How does an antibody grip a surface where oily side chains lie among charges of both signs? The site on this target, a plasmid stabilization system protein, combines an exposed strand with helices that mix leucine and valine with lysine and glutamate. A binder has to cover the nonpolar parts without burying a charge that has no partner.

The target sequence is: MSRTILLEKHALKFLEKLDKDTACRIVEKLERLENDSIPPDARKLISLKQSSYRIRVGDYRILYRIEKDSIVVFSINKRSVVYKR

The starting antibody Fv is: VH: QVQLKESGPGLVAPSQSLSITCTVSGLPSRLHLMNWVRQPPGKGLEWLGMILGKVIQLYNSTLKSRLSISKDNSKSQIFLKMNSLQTIDDARYYCVRSELSKTYLEYWGQGTLVTVSA VL: QAVVTQESALTTSPGETVTLTCRSSTGAVDEDHDANWVQEKPDHLFTGLIGATSNRVPGVPARFSGSLIGDKAALTITGAQTEDEAIYFCALNLFSNAVFGGGTKLTVL

Predicted starting complex, target first:
Amino acid sequence: MSRTILLEKHALKFLEKLDKDTACRIVEKLERLENDSIPPDARKLISLKQSSYRIRVGDYRILYRIEKDSIVVFSINKRSVVYKR
Amino acid sequence: QVQLKESGPGLVAPSQSLSITCTVSGLPSRLHLMNWVRQPPGKGLEWLGMILGKVIQLYNSTLKSRLSISKDNSKSQIFLKMNSLQTIDDARYYCVRSELSKTYLEYWGQGTLVTVSA
Amino acid sequence: QAVVTQESALTTSPGETVTLTCRSSTGAVDEDHDANWVQEKPDHLFTGLIGATSNRVPGVPARFSGSLIGDKAALTITGAQTEDEAIYFCALNLFSNAVFGGGTKLTVL
Repeated sequence: MSRTILLEKHALKFLEKLDKDTACRIVEKLERLENDSIPPDARKLISLKQSSYRIRVGDYRILYRIEKDSIVVFSINKRSVVYKR
Repeated sequence: QVQLKESGPGLVAPSQSLSITCTVSGLPSRLHLMNWVRQPPGKGLEWLGMILGKVIQLYNSTLKSRLSISKDNSKSQIFLKMNSLQTIDDARYYCVRSELSKTYLEYWGQGTLVTVSA
Repeated sequence: QAVVTQESALTTSPGETVTLTCRSSTGAVDEDHDANWVQEKPDHLFTGLIGATSNRVPGVPARFSGSLIGDKAALTITGAQTEDEAIYFCALNLFSNAVFGGGTKLTVL
């Protein structure tokens, strides 16, 4: 039930550039996934073979997938930036 | 004042597992990264992995399958577990604190020597 | 795979300015590599100096500064002192790993 949270390079690099308050809120949200891998605000991403989800913290989206023993956070993005790219 | 102290087994037989404990003084922060770094005798430094906050981890990709880092905030302790040790794993093992938003390897323990011998 | 390269040894004198460099086999070093500089003194005493390329760790003397010079990260000691004789490691963030260079032994004569 409880899973290790692994952070991929892109997500870590994004998190390193954020101000302390925003980074802290995102880390706090991620920590909650340890005991609740699909929280009420999670939206499933369209992927037939992967359990992938999106959660949000303010204007930021956090994308993760659920694996047997881990939750892998593979993307953190600012929502408005995604629309222009 | 932050102090870091590693405690390990000293001597480990080949193919056995290593467990090292890092005890940390000072105020904890959710943005502190606790890193493990090793230095083989007469060689340079190798980063092993880190834990961010309570449970968020990243590992050296070449060692990932053999490593586990965990944390016990109630005892201010961080743990390194490494499986399947061989003589190439001889090293002094360090815990190192860094800060996510400033991304520097700020405070180092004195390290603990681990020797793998038959 | 990725290799971080430093000068093996440098010699300077008290009061002189010396610059240590750190290059990556993957290409030019930029701000995203988050260069860190660490000092090692006897017996295995490690102290962080610089992070995120140019941010001085609190308490580190102002004579230590970090920068990018050309395609490399650099540690500059302005007005070297005899106690600066040490081994200096750089670390770069490459492909989700922190990768250390081999270290530069600085001698201050």

Residues are numbered sequentially along each chain, not by an antibody convention. All structures and binding effects here are computed predictions, not experimental findings. Each design is made from and compared with the baseline, the best design up to that point.

Do heavy-chain L31F and light-chain D34I give a better, worse or equivalent binder? A worse one, by prediction. In CDR-H1, heavy-chain L31 rests against target K20, A23 and C24, and the bulkier phenylalanine loses A23. Light-chain I34 removes a like charge near target E16 but gives up the salt bridge to target K13. Heavy-chain E99 also loses its bridge to target K20, so weaker packing and lost charge pairs may both matter.

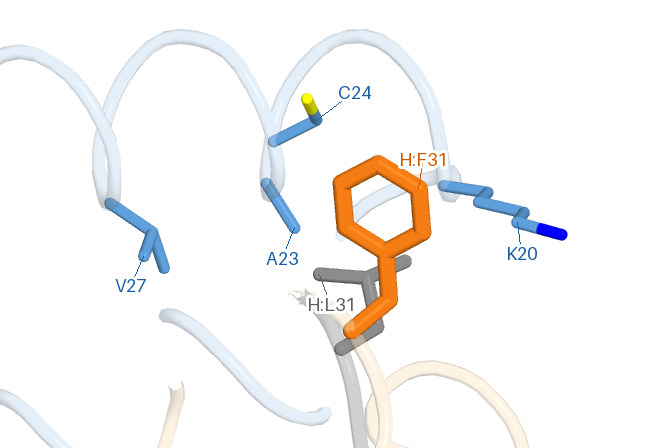
Heavy-chain L31F beside target K20, A23 and C24, with the old side chain gray, the new one orange and target residues blue. In every panel, a dashed line is a polar contact in that particular model; some don't hold up in repeat predictions, and the text doesn't count them.

With heavy-chain Y59D and S101D, does the binder become less sticky? Yes, it is predicted to be far less sticky, and the complex cannot be modelled reliably. In the baseline, heavy-chain Y59 lies against target L6, while heavy-chain S101 only grazes target E16, L18 and K20. Aspartate is a poor substitute for a ring against leucine, and at 101 it may be repelled by E16.

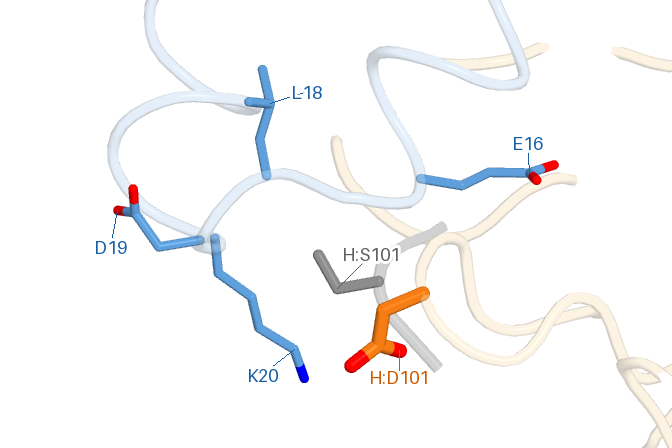
Heavy-chain S101D near target E16, L18, D19 and K20.

What consequence do heavy-chain R30F and light-chain N93Y have for binding? Predicted binding becomes weaker. Heavy-chain F30 keeps the arginine's packing against target C24, V27 and E28, but not its salt bridges to E28 and E31. In CDR-L3, light-chain Y93 leans on target K9 and K13, where asparagine hardly reached K13. The rings may suit these charged surroundings poorly, though their effects cannot be separated.

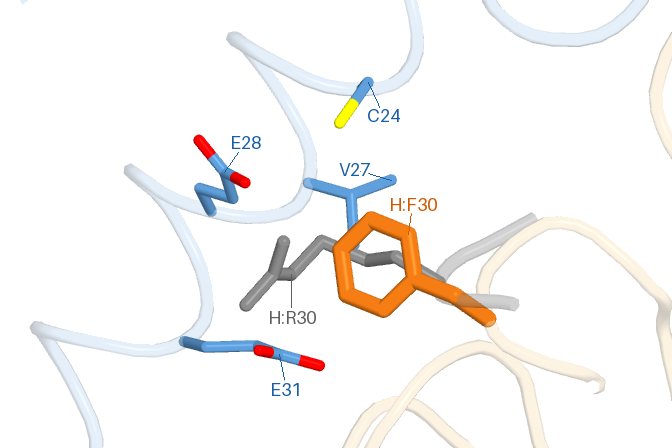
Heavy-chain R30F with target C24, V27, E28 and E31.

If heavy-chain I56M and S101K were made, would binding suffer? Yes, severely, according to the prediction. Heavy-chain M56 touches the same nonpolar patch as isoleucine, target I5, L7, V27 and L30, and heavy-chain K101 adds a hydrogen bond to the backbone of target L18. These contacts do not explain the drop. Nearby, however, heavy-chain L52 loses target V27 and heavy-chain Y59 loses target L6, which suggests that CDR-H2 sits less snugly.

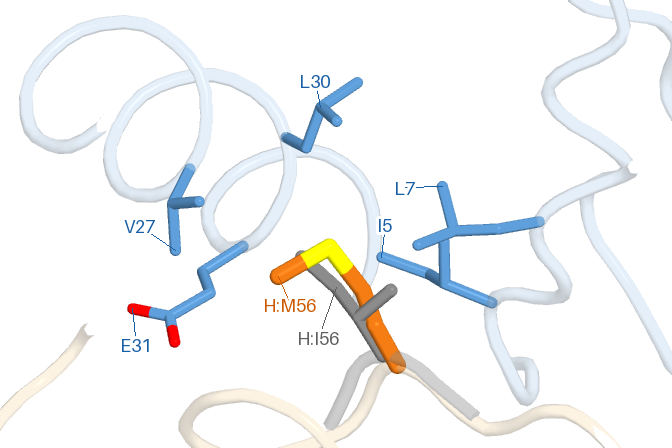
Heavy-chain I56M among target I5, L7, V27 and L30.

Are heavy-chain I56R and L58R better, worse or equivalent? They are computed to be far worse, with no dependable binding geometry. Heavy-chain I56 occupies the nonpolar patch, and heavy-chain L58 sits at the fringe of target L7 and L12. Burying charged arginines among these leucines would probably cost more than it returns.

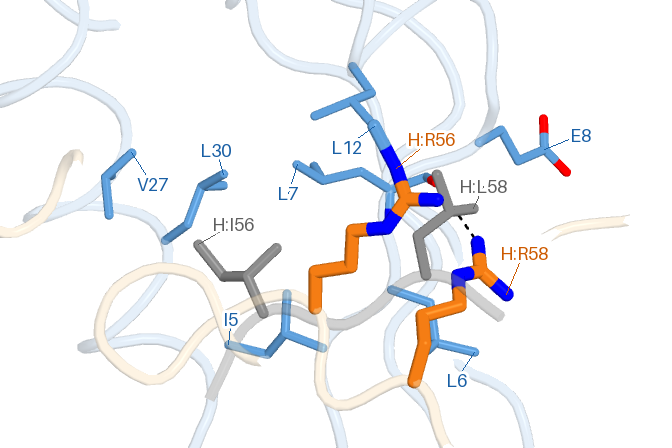
Heavy-chain I56R and L58R near target I5, L7, L12, V27 and L30.

Do heavy-chain L31I and K102R make the binder less sticky? Yes, much less in the model. In CDR-H3, heavy-chain K102 sits close to the like charge of target K20, whereas R102 forms a salt bridge with target E16, which looks helpful. But heavy-chain I31 trades target K20 and A23 for V27, and heavy-chain R30 loses its packing against target V27, E28 and E31. Branching closer to the backbone at 31 may unsettle the loop.

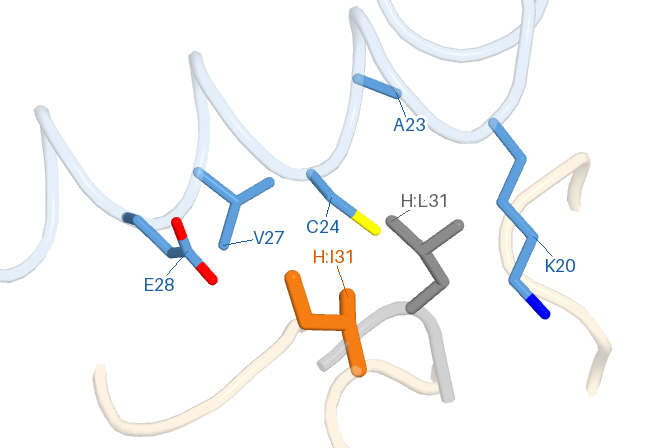
Heavy-chain L31I alongside target K20, A23, C24 and V27.

What do heavy-chain L52W and V55T do to binding? It is expected to become much weaker, and the binder's placement is uncertain. In the baseline, heavy-chain L52 touches target V27, and heavy-chain V55 rests on target I5, E31 and E34. Tryptophan may be too large for its space, while threonine keeps valine's shape but adds a hydroxyl. Either could be responsible.

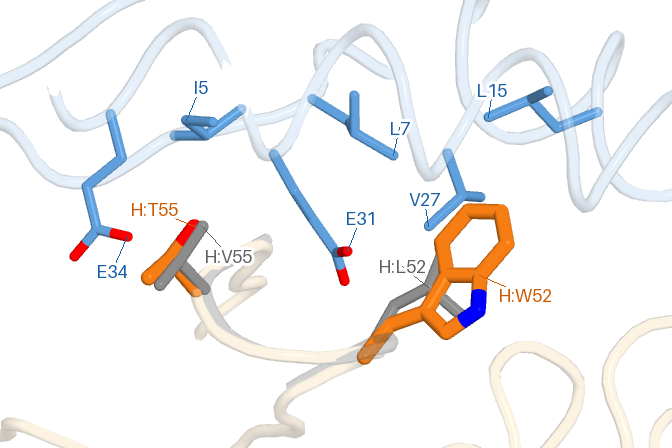
Heavy-chain V55T and L52W near target I5, V27, E31 and E34.

Would binding suffer with heavy-chain R30M, Q57Y and T103R? No, predicted binding improves greatly, and this design becomes the baseline. Heavy-chain M30 retains packing against target C24, V27 and E28 without the salt bridges, so those are evidently dispensable in this combination. Heavy-chain Y57, like glutamine, touches target T4 and pairs backbone to backbone with target I5 and L7. Heavy-chain R103 packs against target E16, as threonine did.

Elsewhere, heavy-chain I56 gains target E31 and light-chain F95 gains target E16, although light-chain D34 loses its bridge to target K13. A closer overall fit is plausible, but no single substitution can take the credit.

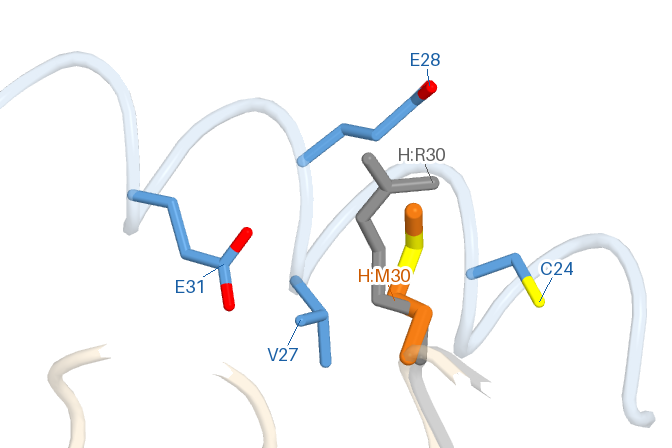
Heavy-chain R30M against target C24, V27, E28 and E31.

How do heavy-chain V55S and light-chain N93D compare with this baseline? They give a better predicted binder and are carried forward. Heavy-chain S55 exchanges valine's packing, and a backbone hydrogen bond to target I5, for a hydrogen bond to target E34. Light-chain D93 turns a glancing contact with target K13 into a salt bridge. Each offers a small, complementary partner to a charged target residue, which may explain the gain.

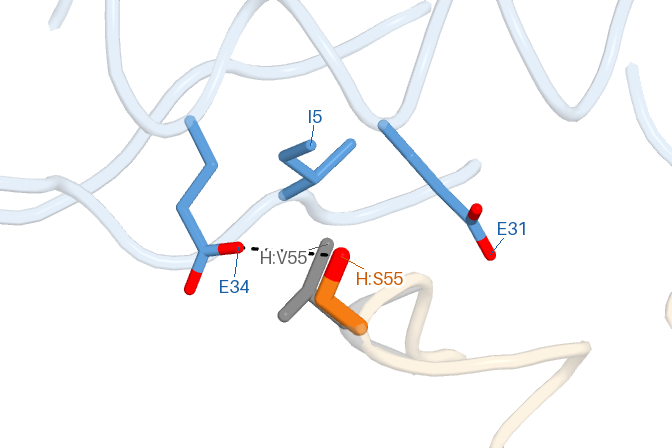
Heavy-chain V55S near target I5, E31 and E34.

Is the binder less sticky with heavy-chain M34I and light-chain S96E? No, it is predicted to be about equally sticky, so the baseline stays. Neither residue at heavy-chain 34 makes lasting contact with the target. Light-chain S96 brushes target K9 and K13, and glutamate only brushes K9, while light-chain F95 loses target E16. An acid placed near lysines does not necessarily pair with them.

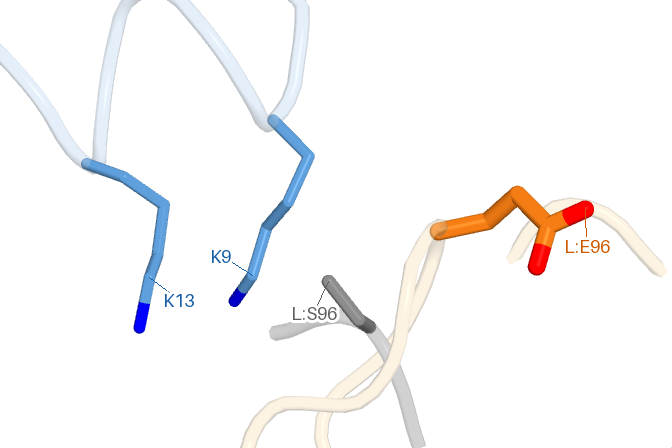
Light-chain S96E near target K9 and K13.

What follows for binding from heavy-chain S55T and L100R? The prediction is much weaker binding, with no trustworthy structure for the complex. Heavy-chain L100 normally lies against target L15 and E16, and arginine would bring a charge up to that leucine. Threonine could in principle keep serine's hydrogen bond to target E34, but both designs with heavy-chain T55 fare badly, each alongside another drastic substitution.

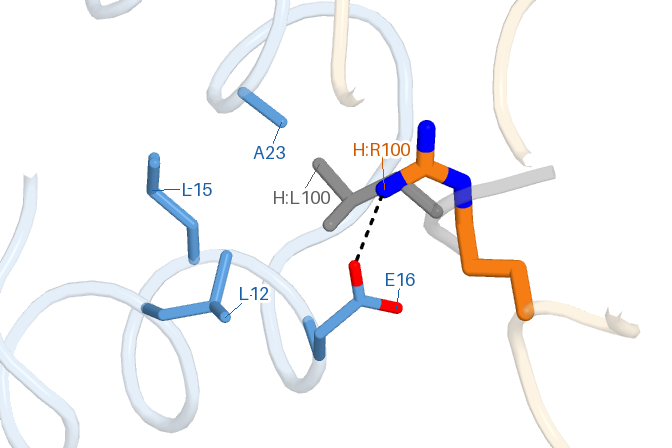
Heavy-chain L100R near target L12, L15 and E16.

Would heavy-chain L31Q and S101W, together with light-chain F95G, harm binding? Yes, modelled binding suffers. Heavy-chain W101 reaches much more than serine does, packing against target K20 and A23 and hydrogen bonding to the L18 backbone. However, heavy-chain Q31 loses its hold on the helix, light-chain G95 gives up target L12 and E16, and heavy-chain L100 loses target L15. The lost packing seems to outweigh the gains, even with new salt bridges from light-chain D34 and D93 to target K13 and K9.

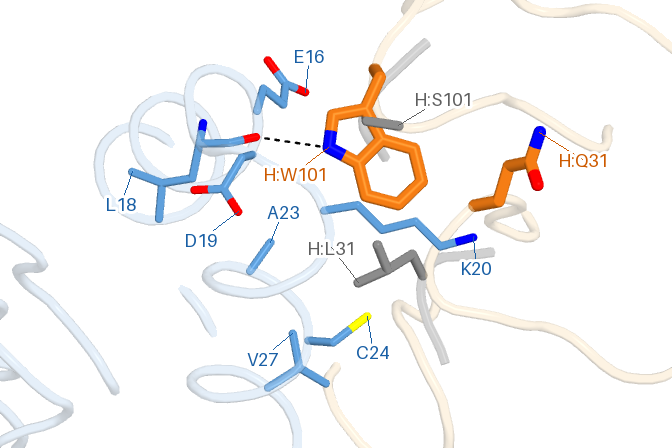
Heavy-chain S101W and L31Q around target L18, K20, A23 and C24.

Is the design with heavy-chain L52I and Y59R better, worse or equivalent? Far worse, as computed. Heavy-chain I52 only skims target V27, against which leucine packs, and heavy-chain R59 fails to keep tyrosine's contact with target L6. CDR-H2 thus loosens at both positions, and a new salt bridge between light-chain D32 and target K17 apparently cannot compensate.

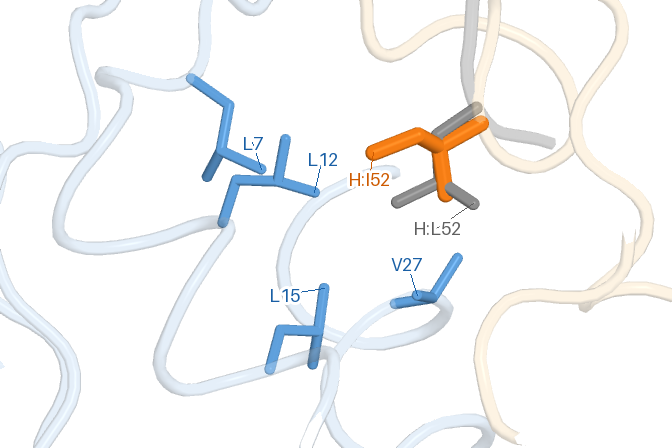
Heavy-chain L52I among target L7, L12, L15 and V27.

Does stickiness fall with heavy-chain M30R and Y57K? Yes, it is predicted to fall sharply. Heavy-chain R30 regains a salt bridge to target E31, and heavy-chain K57 keeps tyrosine's contact with target T4 and the backbone pairing, so the local contacts offer no explanation. Farther away, light-chain D34 replaces D93 as the partner of target K13, and light-chain F95 loses target E16. The result fits a preference for methionine at 30, tyrosine at 57, or both.

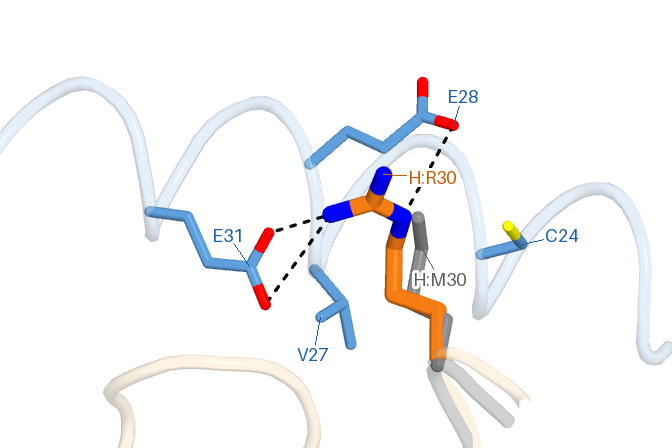
Heavy-chain M30R facing target C24, V27, E28 and E31.

What effect do heavy-chain L31E, G53R and L100G have on binding? It becomes far weaker in the prediction. Where glycine hardly meets the target, heavy-chain R53 packs against target V27 and E28 and forms salt bridges with E28 and E31. Yet heavy-chain E31 and G100 lose the contacts that the leucines make, and heavy-chain M30 slips off target C24 and E28. Again, added charge pairs do not appear to replace nonpolar packing.

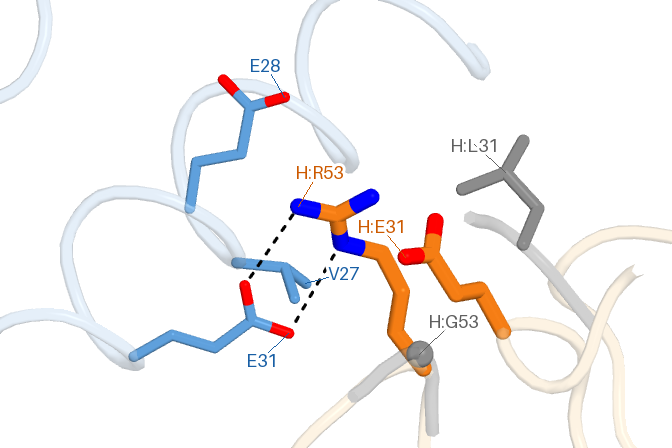
Heavy-chain L31E and G53R with target V27, E28 and E31, the old binder laid onto the new pose.

If heavy-chain G53D and I56V were made, would binding suffer? Yes, heavily by prediction, and no bound arrangement is modelled with confidence. Aspartate at 53 would put a negative charge near target E31. Valine at 56 is just one carbon smaller than isoleucine, but may underfill the patch around target I5, L7, V27 and L30.

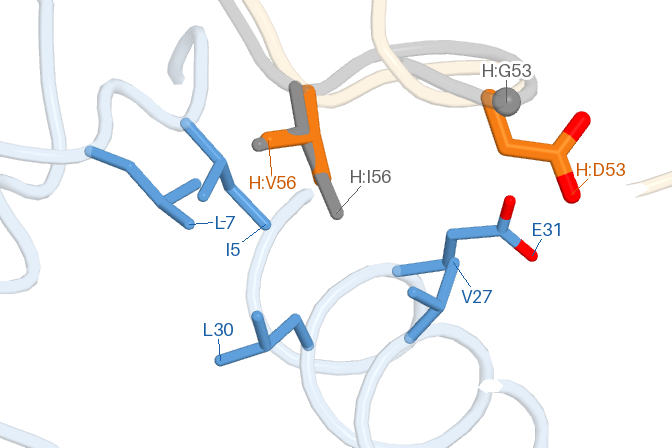
Heavy-chain I56V and G53D near target I5, L7, V27, L30 and E31.

Do heavy-chain L58M and S101L yield a better, worse or equivalent binder? A better one is predicted, and it becomes the baseline. Heavy-chain L58 by now packs against target E8 and K9, and methionine extends that contact to L12. Heavy-chain L101 settles against target E16 and K20, which serine only grazes, probably using the hydrocarbon stems of these charged side chains. The added packing seems to outweigh heavy-chain L31 losing target K20 and light-chain F95 losing target E16.

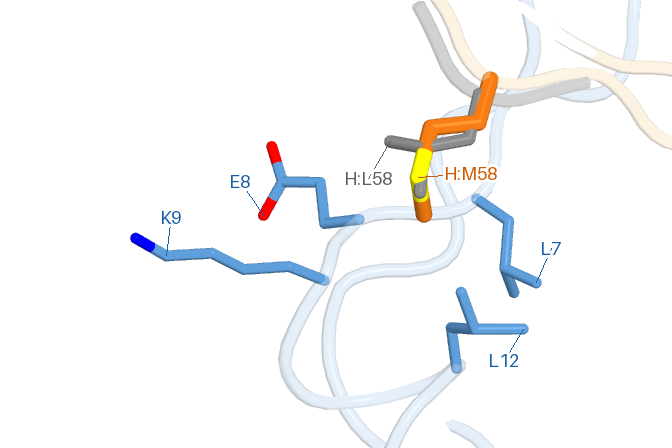
Heavy-chain L58M beside target L7, E8, K9 and L12.

With heavy-chain S55V, L101S and R103T, does the binder become less sticky? Yes, the model has it less sticky. All three restore starting residues. Heavy-chain V55 packs against target E31 and E34 but cannot make serine's hydrogen bond, and heavy-chain S101 retreats from target E16 and K20. Heavy-chain T103 still touches E16 and removes a like charge near target K17, and heavy-chain E99 again bridges to target K20. These gains fall short, which supports the replaced residues as a group.

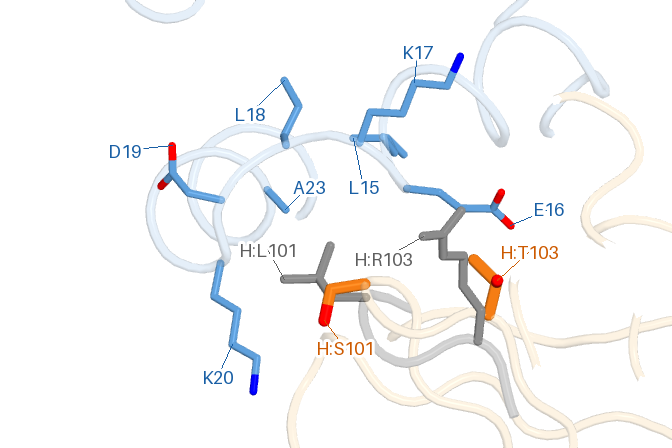
Heavy-chain L101S and R103T near target E16, K17 and K20.

Which design is best overall? It is the one carrying heavy-chain R30M, V55S, Q57Y, L58M, S101L and T103R with light-chain N93D. It is predicted to bind far better than the start, through a confidently modelled interface.

Its sequence is: VH: QVQLKESGPGLVAPSQSLSITCTVSGLPSMLHLMNWVRQPPGKGLEWLGMILGKSIYMYNSTLKSRLSISKDNSKSQIFLKMNSLQTIDDARYYCVRSELLKRYLEYWGQGTLVTVSA VL: QAVVTQESALTTSPGETVTLTCRSSTGAVDEDHDANWVQEKPDHLFTGLIGATSNRVPGVPARFSGSLIGDKAALTITGAQTEDEAIYFCALDLFSNAVFGGGTKLTVL

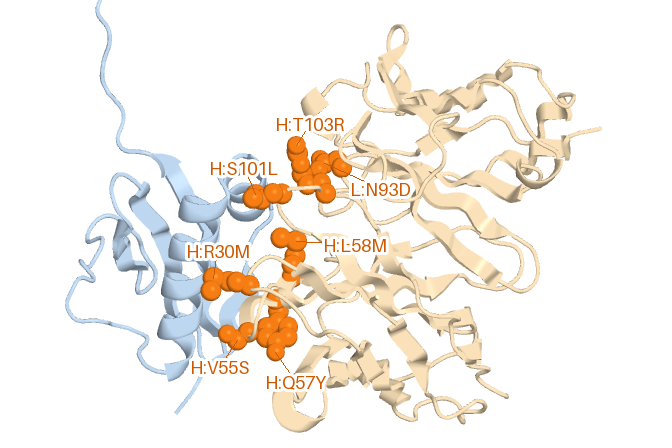
The whole final complex, with the target pale blue, the binder pale orange and the side chains that differ from the start as orange spheres.

What, then, does this target want from a binder? The predictions favor a closely fitted CDR-H2, with heavy-chain I56 in the patch formed by target I5, L7, V27 and L30, and heavy-chain Y57 pairing through its backbone with the strand. Heavy-chain L52, M58 and Y59 extend the cover to target V27, L12 and L6. Along the helices, they favor uncharged aliphatic side chains: heavy-chain M30 and L31 around target C24 and V27, and heavy-chain L100 and L101 around target L15, E16 and K20. Light-chain F95 adds a ring against target L12.

Polar groups do best in particular places, with heavy-chain S55 at target E34, light-chain D93 at target K13, and heavy-chain R103 packed against target E16. Because substitutions come in groups, these preferences are inferences. The predictions argue against resizing or reshaping heavy-chain L31, L52 and I56, putting charges at heavy-chain 53, 56, 58, 59, 100 or 101, and giving up nonpolar packing to gain a salt bridge.